Shaping a nanobody against a cupin domain protein

The target is a cupin domain-containing protein from Sphaerotilaceae, or possibly one domain of it: MALPHARSGEVVDVQPLGARLASGKTAALFKSEDLELMRLVLPAGKALPPHRVPGEITIQCIEGALEVGVEDGSHVLRAGQLLYLRGGVTHGVRALQDCSALVTIALRKQPS

The binder is a nanobody with this starting sequence: EVQLVESGGGLVQAGGSLRLSCVASGIYDTDSIMAWYRQPPGNERDWVATIISRLTFYADSVKGRFTVSRDNAKNTLYLQMNSLEPEDTATYYCWDLVGTIWGQGTLVTVSS

Predicted starting complex, target first:
Amino acid sequence: MALPHARSGEVVDVQPLGARLASGKTAALFKSEDLELMRLVLPAGKALPPHRVPGEITIQCIEGALEVGVEDGSHVLRAGQLLYLRGGVTHGVRALQDCSALVTIALRKQPS
Amino acid sequence: EVQLVESGGGLVQAGGSLRLSCVASGIYDTDSIMAWYRQPPGNERDWVATIISRLTFYADSVKGRFTVSRDNAKNTLYLQMNSLEPEDTATYYCWDLVGTIWGQGTLVTVSS
């Protein structure tokens, strides 16, 4: 079943899930022609394998901690920290603690 | 819970074509980011292609030869592989970001 997405003008609550983090699920919060916003939920030790997307990305840690791996190193994000990546950059994500993050994805190819 | 099943692999001569399918079942978000990966014998799993919304992005080694697509009515992700080369020999996996899961893989062998 498809999960509901926010419509234009709808308020989306992106506060930490807190006690509900263990039962939280990754889902898109809204998707438009040019943007996708999703909440990423990963239990400690769970990972997204290295991948690339065509557009620009921001990853903002909301709670817990996660590591974003790129070709030349890695970066730990904790609550309140955000990482920007250009389109086409190979990256992976690994949860260091149970975490949630807000991920914004531009839905257009960035020239590289 | 989401489950992914790949199919369509087999033995093909260099220059030939195959179409892989990945059927998703269970509860999932059809707007999720999905991808194809491949694992050559004795090697790590490598990213092949991503689909997000209607955008597609490909590893340089397959660009122009492989096409990823999906049919949301059938919950199926496809990989059309043309002009196959022996270096394309691998087990091919589909991956779904929302469910953070892999399929079991389908073997593609390209003979010279």

Numbering runs sequentially along each chain, without an antibody scheme. All structures and binding effects here are computed, and only experiments could confirm them.

The site spans target strands and loops. The binder's first variable loop, CDR1, meets target Leu3, His5, Ala28 and Lys31. CDR2 lies against target Arg52, Pro54 and Leu107, while CDR3 covers target Thr26, Met38 and Leu48. Aromatic framework residues rest along the target loop from Pro49 to Arg52. Each round mutates the working design, the best binder so far, and is judged against it.

Round 1 changes aspartate 29 to glutamate and valine 98 to isoleucine, and is predicted to be beneficial. The longer acid hydrogen bonds to target His5 and forms a salt bridge with target Lys31. Binder Ile98 keeps valine's contact with target Thr26 and adds Ala27. Extra reach may help at either position, and both mutations enter the working design.

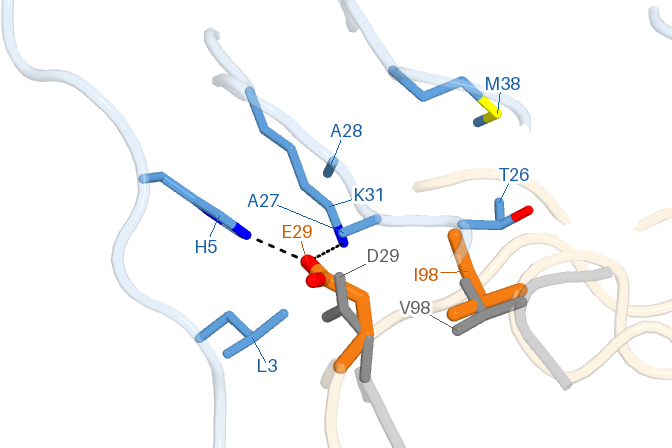
Aspartate 29 to glutamate and valine 98 to isoleucine near target His5, Thr26, Ala27 and Lys31, with old side chains gray, new ones orange and target residues blue. Each close-up shows one of several predicted models, with close polar atoms joined by dashes; a bond that most other predictions lack is treated as absent in the text.

Round 2, leucine 55 to alanine with leucine 97 to glycine, is predicted to be strongly deleterious. Binder Leu55 had rested against target Pro54, Leu107 and Arg108, and binder Leu97 against target Met38 and Leu48. The variant cannot be placed reliably on the target, plausibly because so much hydrophobic surface is gone.

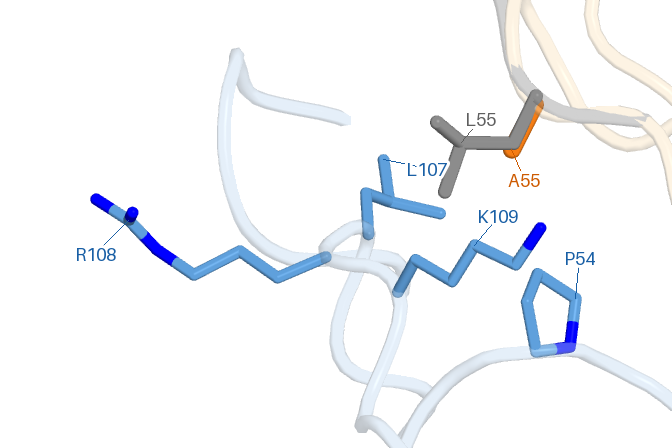
Leucine 55 to alanine, overlaid on the earlier pose, near target Pro54, Leu107 and Arg108.

Round 3 pairs leucine 55 to alanine with isoleucine 98 to proline, and the prediction is again strongly deleterious. Alanine only grazes target Pro54 and Leu107, and proline hardly reaches target Thr26. Proline also constrains the backbone, so lost packing and altered loop shape are both possible causes.

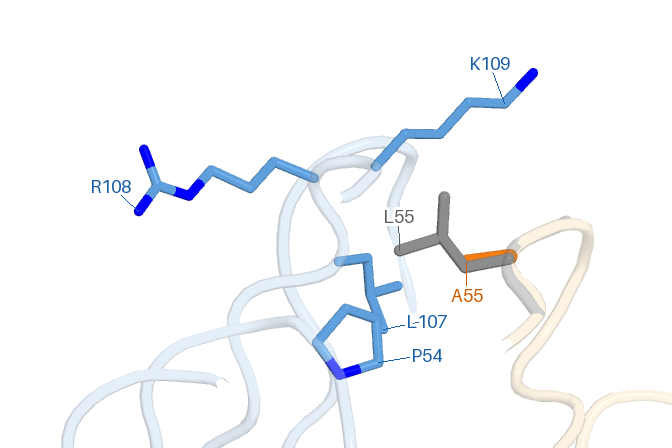
Leucine 55 to alanine beside target Pro54, Leu107 and Arg108.

In round 4, leucine 55 to methionine and leucine 97 to alanine are predicted to be strongly deleterious. Methionine keeps leucine's partners and adds target Lys109, whereas alanine loses target Leu48 and only brushes Met38. This points toward binder position 97, although neither mutation is tested alone.

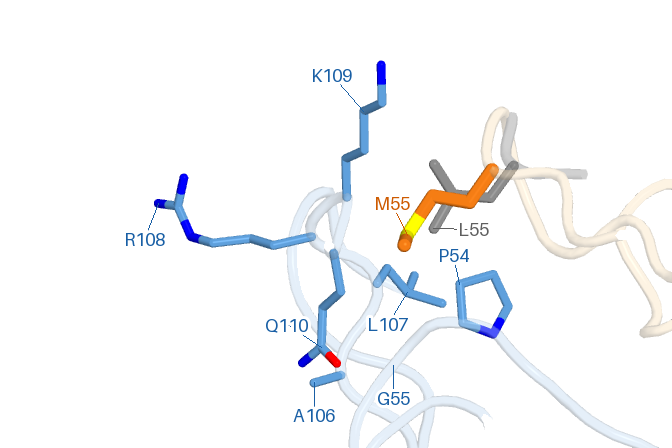
Leucine 55 to methionine among target Pro54, Leu107, Arg108 and Lys109.

Round 5 takes arginine 54 to lysine and isoleucine 98 to proline, with a strongly deleterious predicted effect. Binder Arg54 had a salt bridge to target Glu33 and hydrogen bonds to the backbones of target Glu33 and Leu107. Lysine retains the charge but finds no lasting partner. Proline loses target Ala27 and may share the blame.

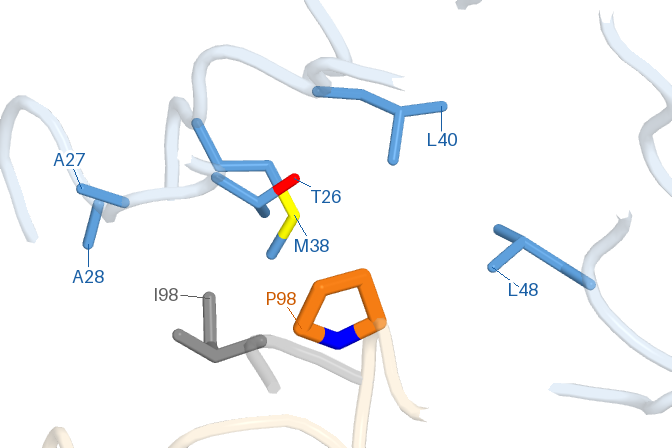
Isoleucine 98 to proline near target Thr26, Ala27 and Met38.

Isoleucine 27 to valine and tyrosine 28 to tryptophan, in round 6, are predicted to be deleterious. Binder position 27 stays peripheral. Binder Tyr28 had contacted target Leu3, Lys25 and Thr26, partly through hydrogen bonds to their backbone, but tryptophan holds no stable contact. Its larger ring may not fit here.

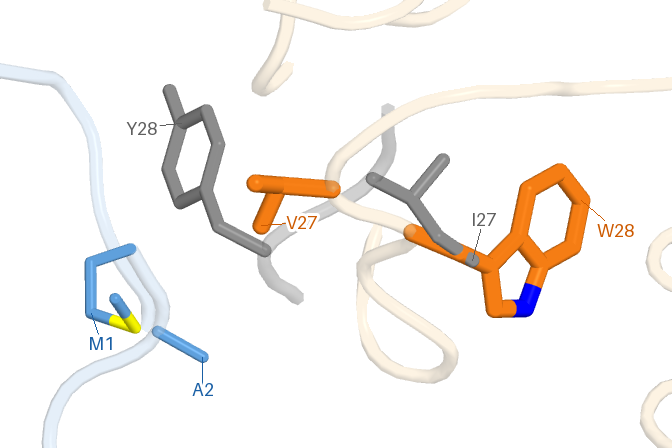
Isoleucine 27 to valine and tyrosine 28 to tryptophan near target Met1 and Ala2, with the old binder overlaid on the new pose.

Round 7 changes threonine 50 to histidine and tryptophan 95 to tyrosine, a pair predicted to be strongly deleterious. The threonine had hydrogen bonded to the backbone of target Arg52, and the tryptophan had covered target Leu48 and Pro49. No dependable model of the complex emerges, so crowding by histidine and poorer coverage by tyrosine remain conjectures.

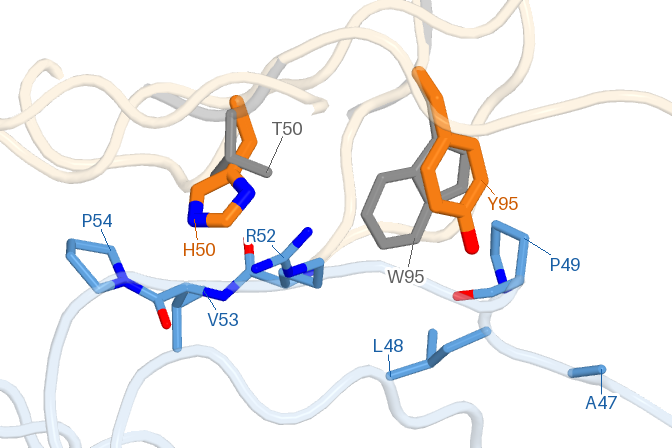
Threonine 50 to histidine and tryptophan 95 to tyrosine, overlaid on the earlier pose, near target Leu48, Pro49 and Arg52.

Round 8, threonine 30 to proline with phenylalanine 57 to aspartate, is predicted to be beneficial. Aspartate covers less surface than phenylalanine, but still touches target Arg52 and Pro54 and adds a salt bridge to that arginine. Proline preserves a backbone hydrogen bond to target Lys31 and may stiffen CDR1. Either could explain the gain, and both are carried forward.

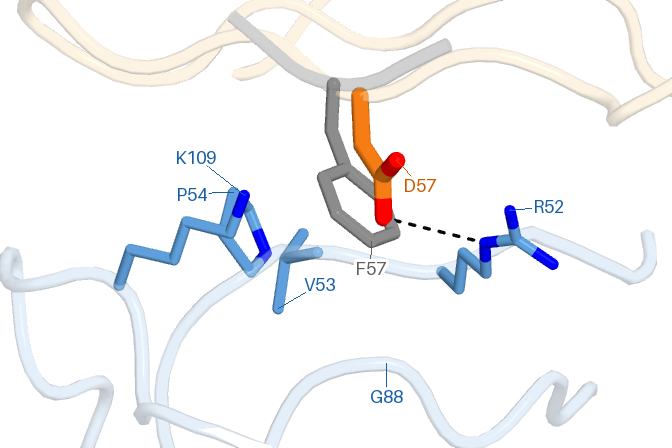
Phenylalanine 57 to aspartate beside target Arg52, Val53 and Pro54.

In round 9, serine 53 to glycine and leucine 55 to glycine are predicted to be deleterious. Both positions lose target Leu107, leaving only a faint contact with target Pro54. Glycine offers no side chain to bury and may also loosen CDR2.

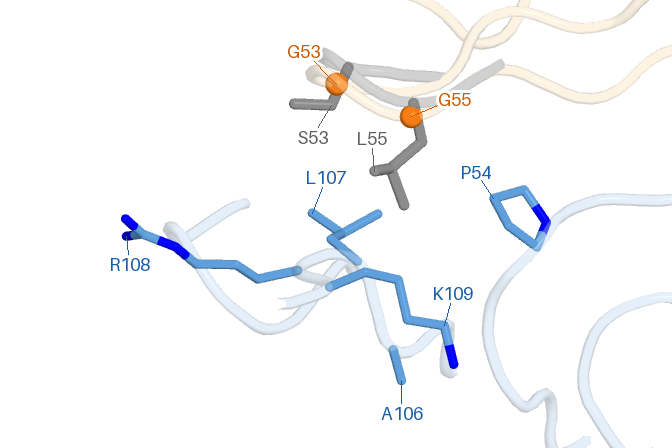
Serine 53 to glycine and leucine 55 to glycine near target Pro54 and Leu107.

Round 10 combines glutamate 29 to arginine with isoleucine 33 to threonine, and the predicted effect is deleterious. Arginine still hydrogen bonds to target His5, but the salt bridge to target Lys31 disappears, as does binder Pro30's bond to that lysine. A positive charge probably suits this neighborhood poorly. Binder position 33 makes only marginal contact before and after.

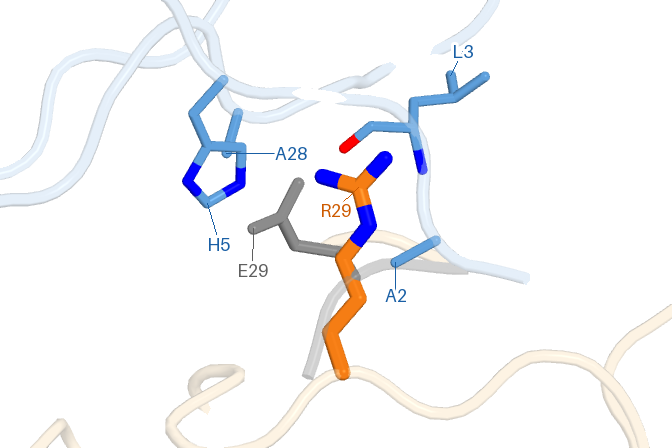
Glutamate 29 to arginine near target Ala2, Leu3 and His5, with the old binder overlaid on the new pose.

Serine 53 to isoleucine and arginine 54 to tyrosine, in round 11, are predicted to be strongly deleterious. Packing against target Leu107 survives, as do hydrogen bonds to the backbones of target Glu33 and Leu107. Elsewhere, bonds to target Ala28 and Lys46 are lost, but the contacts do not readily explain so large a penalty.

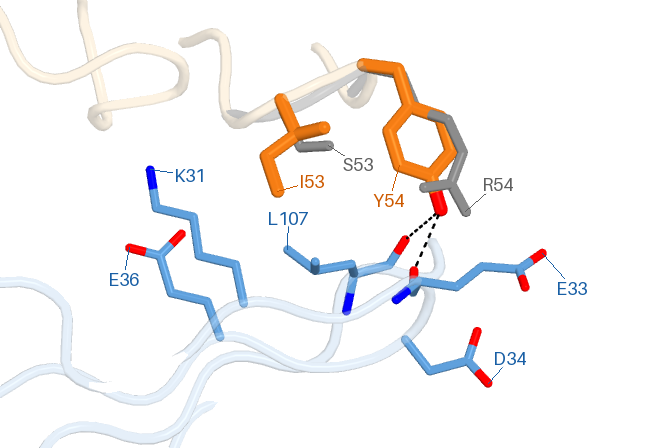
Serine 53 to isoleucine and arginine 54 to tyrosine near target Glu33 and Leu107.

Round 12 changes isoleucine 33 to leucine and threonine 100 to asparagine, and is predicted to be beneficial. Isoleucine had only skimmed target Met38 and Ile105, whereas the differently branched leucine settles against target His51 and Val53. Asparagine exchanges a backbone hydrogen bond with target Lys46 for a bond to the backbone of target Ala47 and contact with Leu48. Either may improve the fit, and both join the working design.

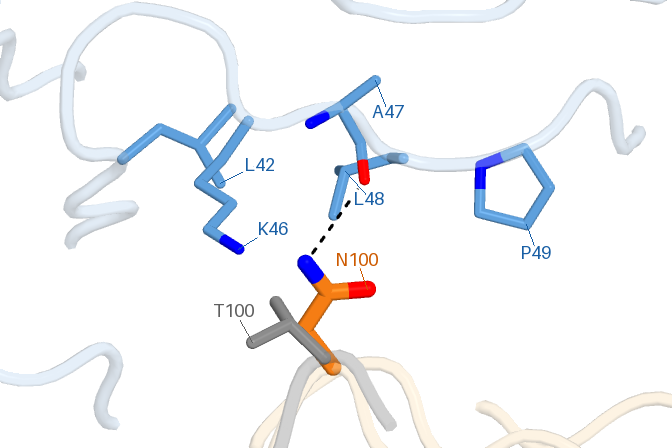
Threonine 100 to asparagine beside target Lys46, Ala47 and Leu48.

Round 13, tyrosine 58 to tryptophan with leucine 97 to methionine, is predicted to be neutral. Binder position 58 bonds to target Arg52 through its backbone, which tryptophan preserves. Methionine, hydrophobic and close to leucine in size, still reaches target Met38 and Leu48. A neutral result leaves the working design unchanged.

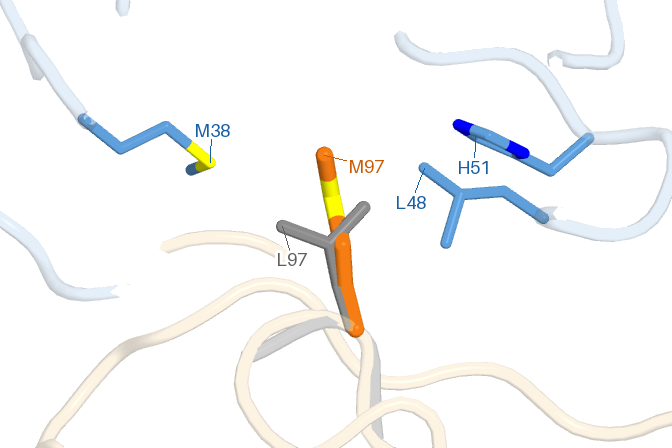
Leucine 97 to methionine near target Met38, Leu48 and His51.

For threonine 56 to lysine and tyrosine 58 to glycine, in round 14, the prediction is also neutral. Lysine, like threonine, merely brushes target Pro54. Even glycine keeps the backbone bond to target Arg52, suggesting that the ring at binder position 58 adds little to the interface.

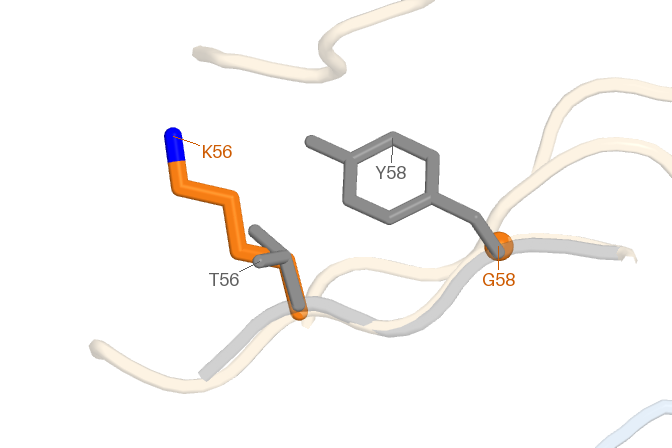
Threonine 56 to lysine and tyrosine 58 to glycine, with no target residue near enough to draw.

Round 15 takes isoleucine 27 to leucine and aspartate 57 to isoleucine, with a neutral predicted effect. Binder position 27 still scarcely meets target Met1. Binder Ile57 gives up the salt bridge but lies against target Arg52, Val53 and Pro54. The charge pair from round 8 therefore seems dispensable, perhaps because nonpolar packing compensates.

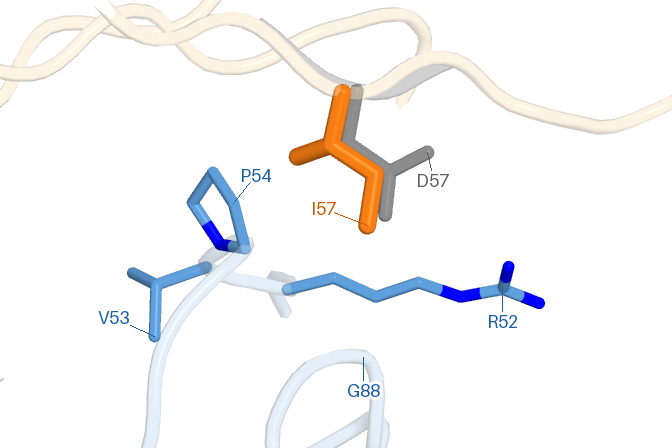
Aspartate 57 to isoleucine beside target Arg52, Val53 and Pro54.

In round 16, tyrosine 28 to leucine and glutamate 29 to tyrosine are predicted to be neutral. Binder position 28 shifts its backbone hydrogen bond from target Ala2 to Met1. Binder Tyr29 lacks the salt bridge to target Lys31 but spreads across target Leu3, His5, Ala27 and Ala28, apparently another even trade of charge for packing.

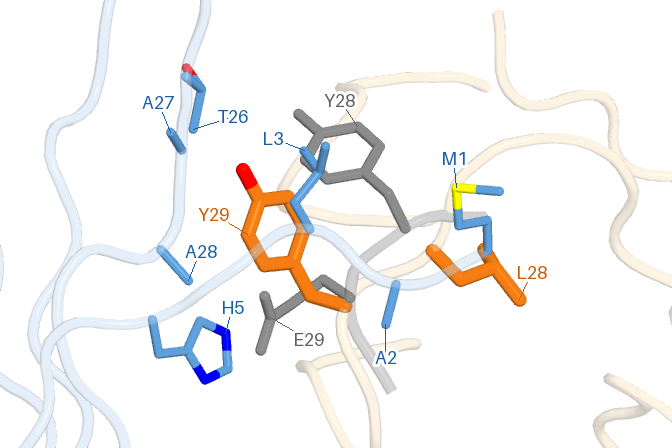
Tyrosine 28 to leucine and glutamate 29 to tyrosine near target Met1, Leu3, His5 and Ala28.

Round 17 pairs threonine 56 to proline with isoleucine 98 to arginine, and is predicted to be neutral. Proline stays at the fringe of target Pro54. Arginine loses target Ala27 and Met38 and only grazes Thr26. Packing at binder position 98 thus looks optional, so rounds 3 and 5 more likely reflect proline's backbone constraint or the accompanying mutations.

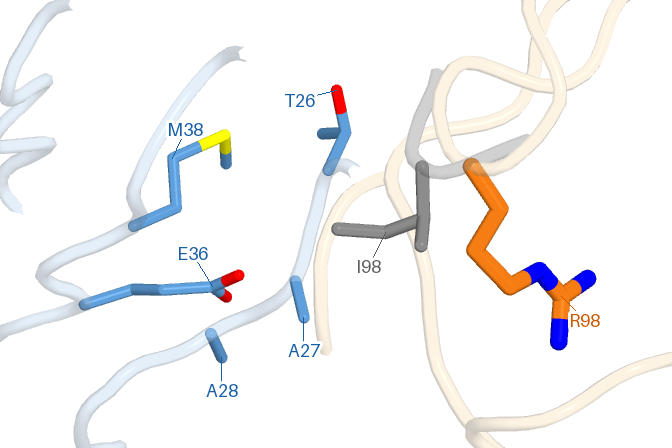
Isoleucine 98 to arginine near target Thr26, Ala27 and Met38.

The best design overall carries the mutations of rounds 1, 8 and 12, and is predicted to be far better than the start, with a confidently modelled interface: EVQLVESGGGLVQAGGSLRLSCVASGIYEPDSLMAWYRQPPGNERDWVATIISRLTDYADSVKGRFTVSRDNAKNTLYLQMNSLEPEDTATYYCWDLIGNIWGQGTLVTVSS

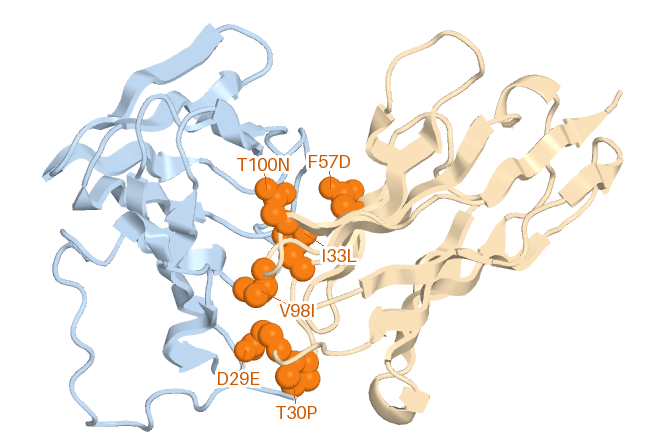
The final complex, with the target pale blue, the binder pale orange and side chains that differ from the start as orange spheres.

The predictions favor a binder that covers this target's nonpolar patches and hydrogen bonds to its exposed backbone, although paired mutations make each assignment an inference. Binder position 97 appears to need leucine or methionine against target Met38 and Leu48, and binder position 55 a substantial hydrophobic side chain, such as leucine, against target Pro54 and Leu107. Binder Thr50, Ser53, Arg54 and Trp95 are best retained, along with the unvaried framework aromatics Tyr37, Trp47 and Trp102. Binder Pro30, Leu33 and Asn100 accompany predicted gains.

Either charge pairing or packing seems acceptable at binder position 29 (glutamate or tyrosine) and position 57 (aspartate or isoleucine), while positions 56 and 58 tolerate varied side chains. The predictions argue against alanine or glycine at binder positions 55 and 97, proline at 98, tryptophan at 28, and arginine at 29 near target Lys31.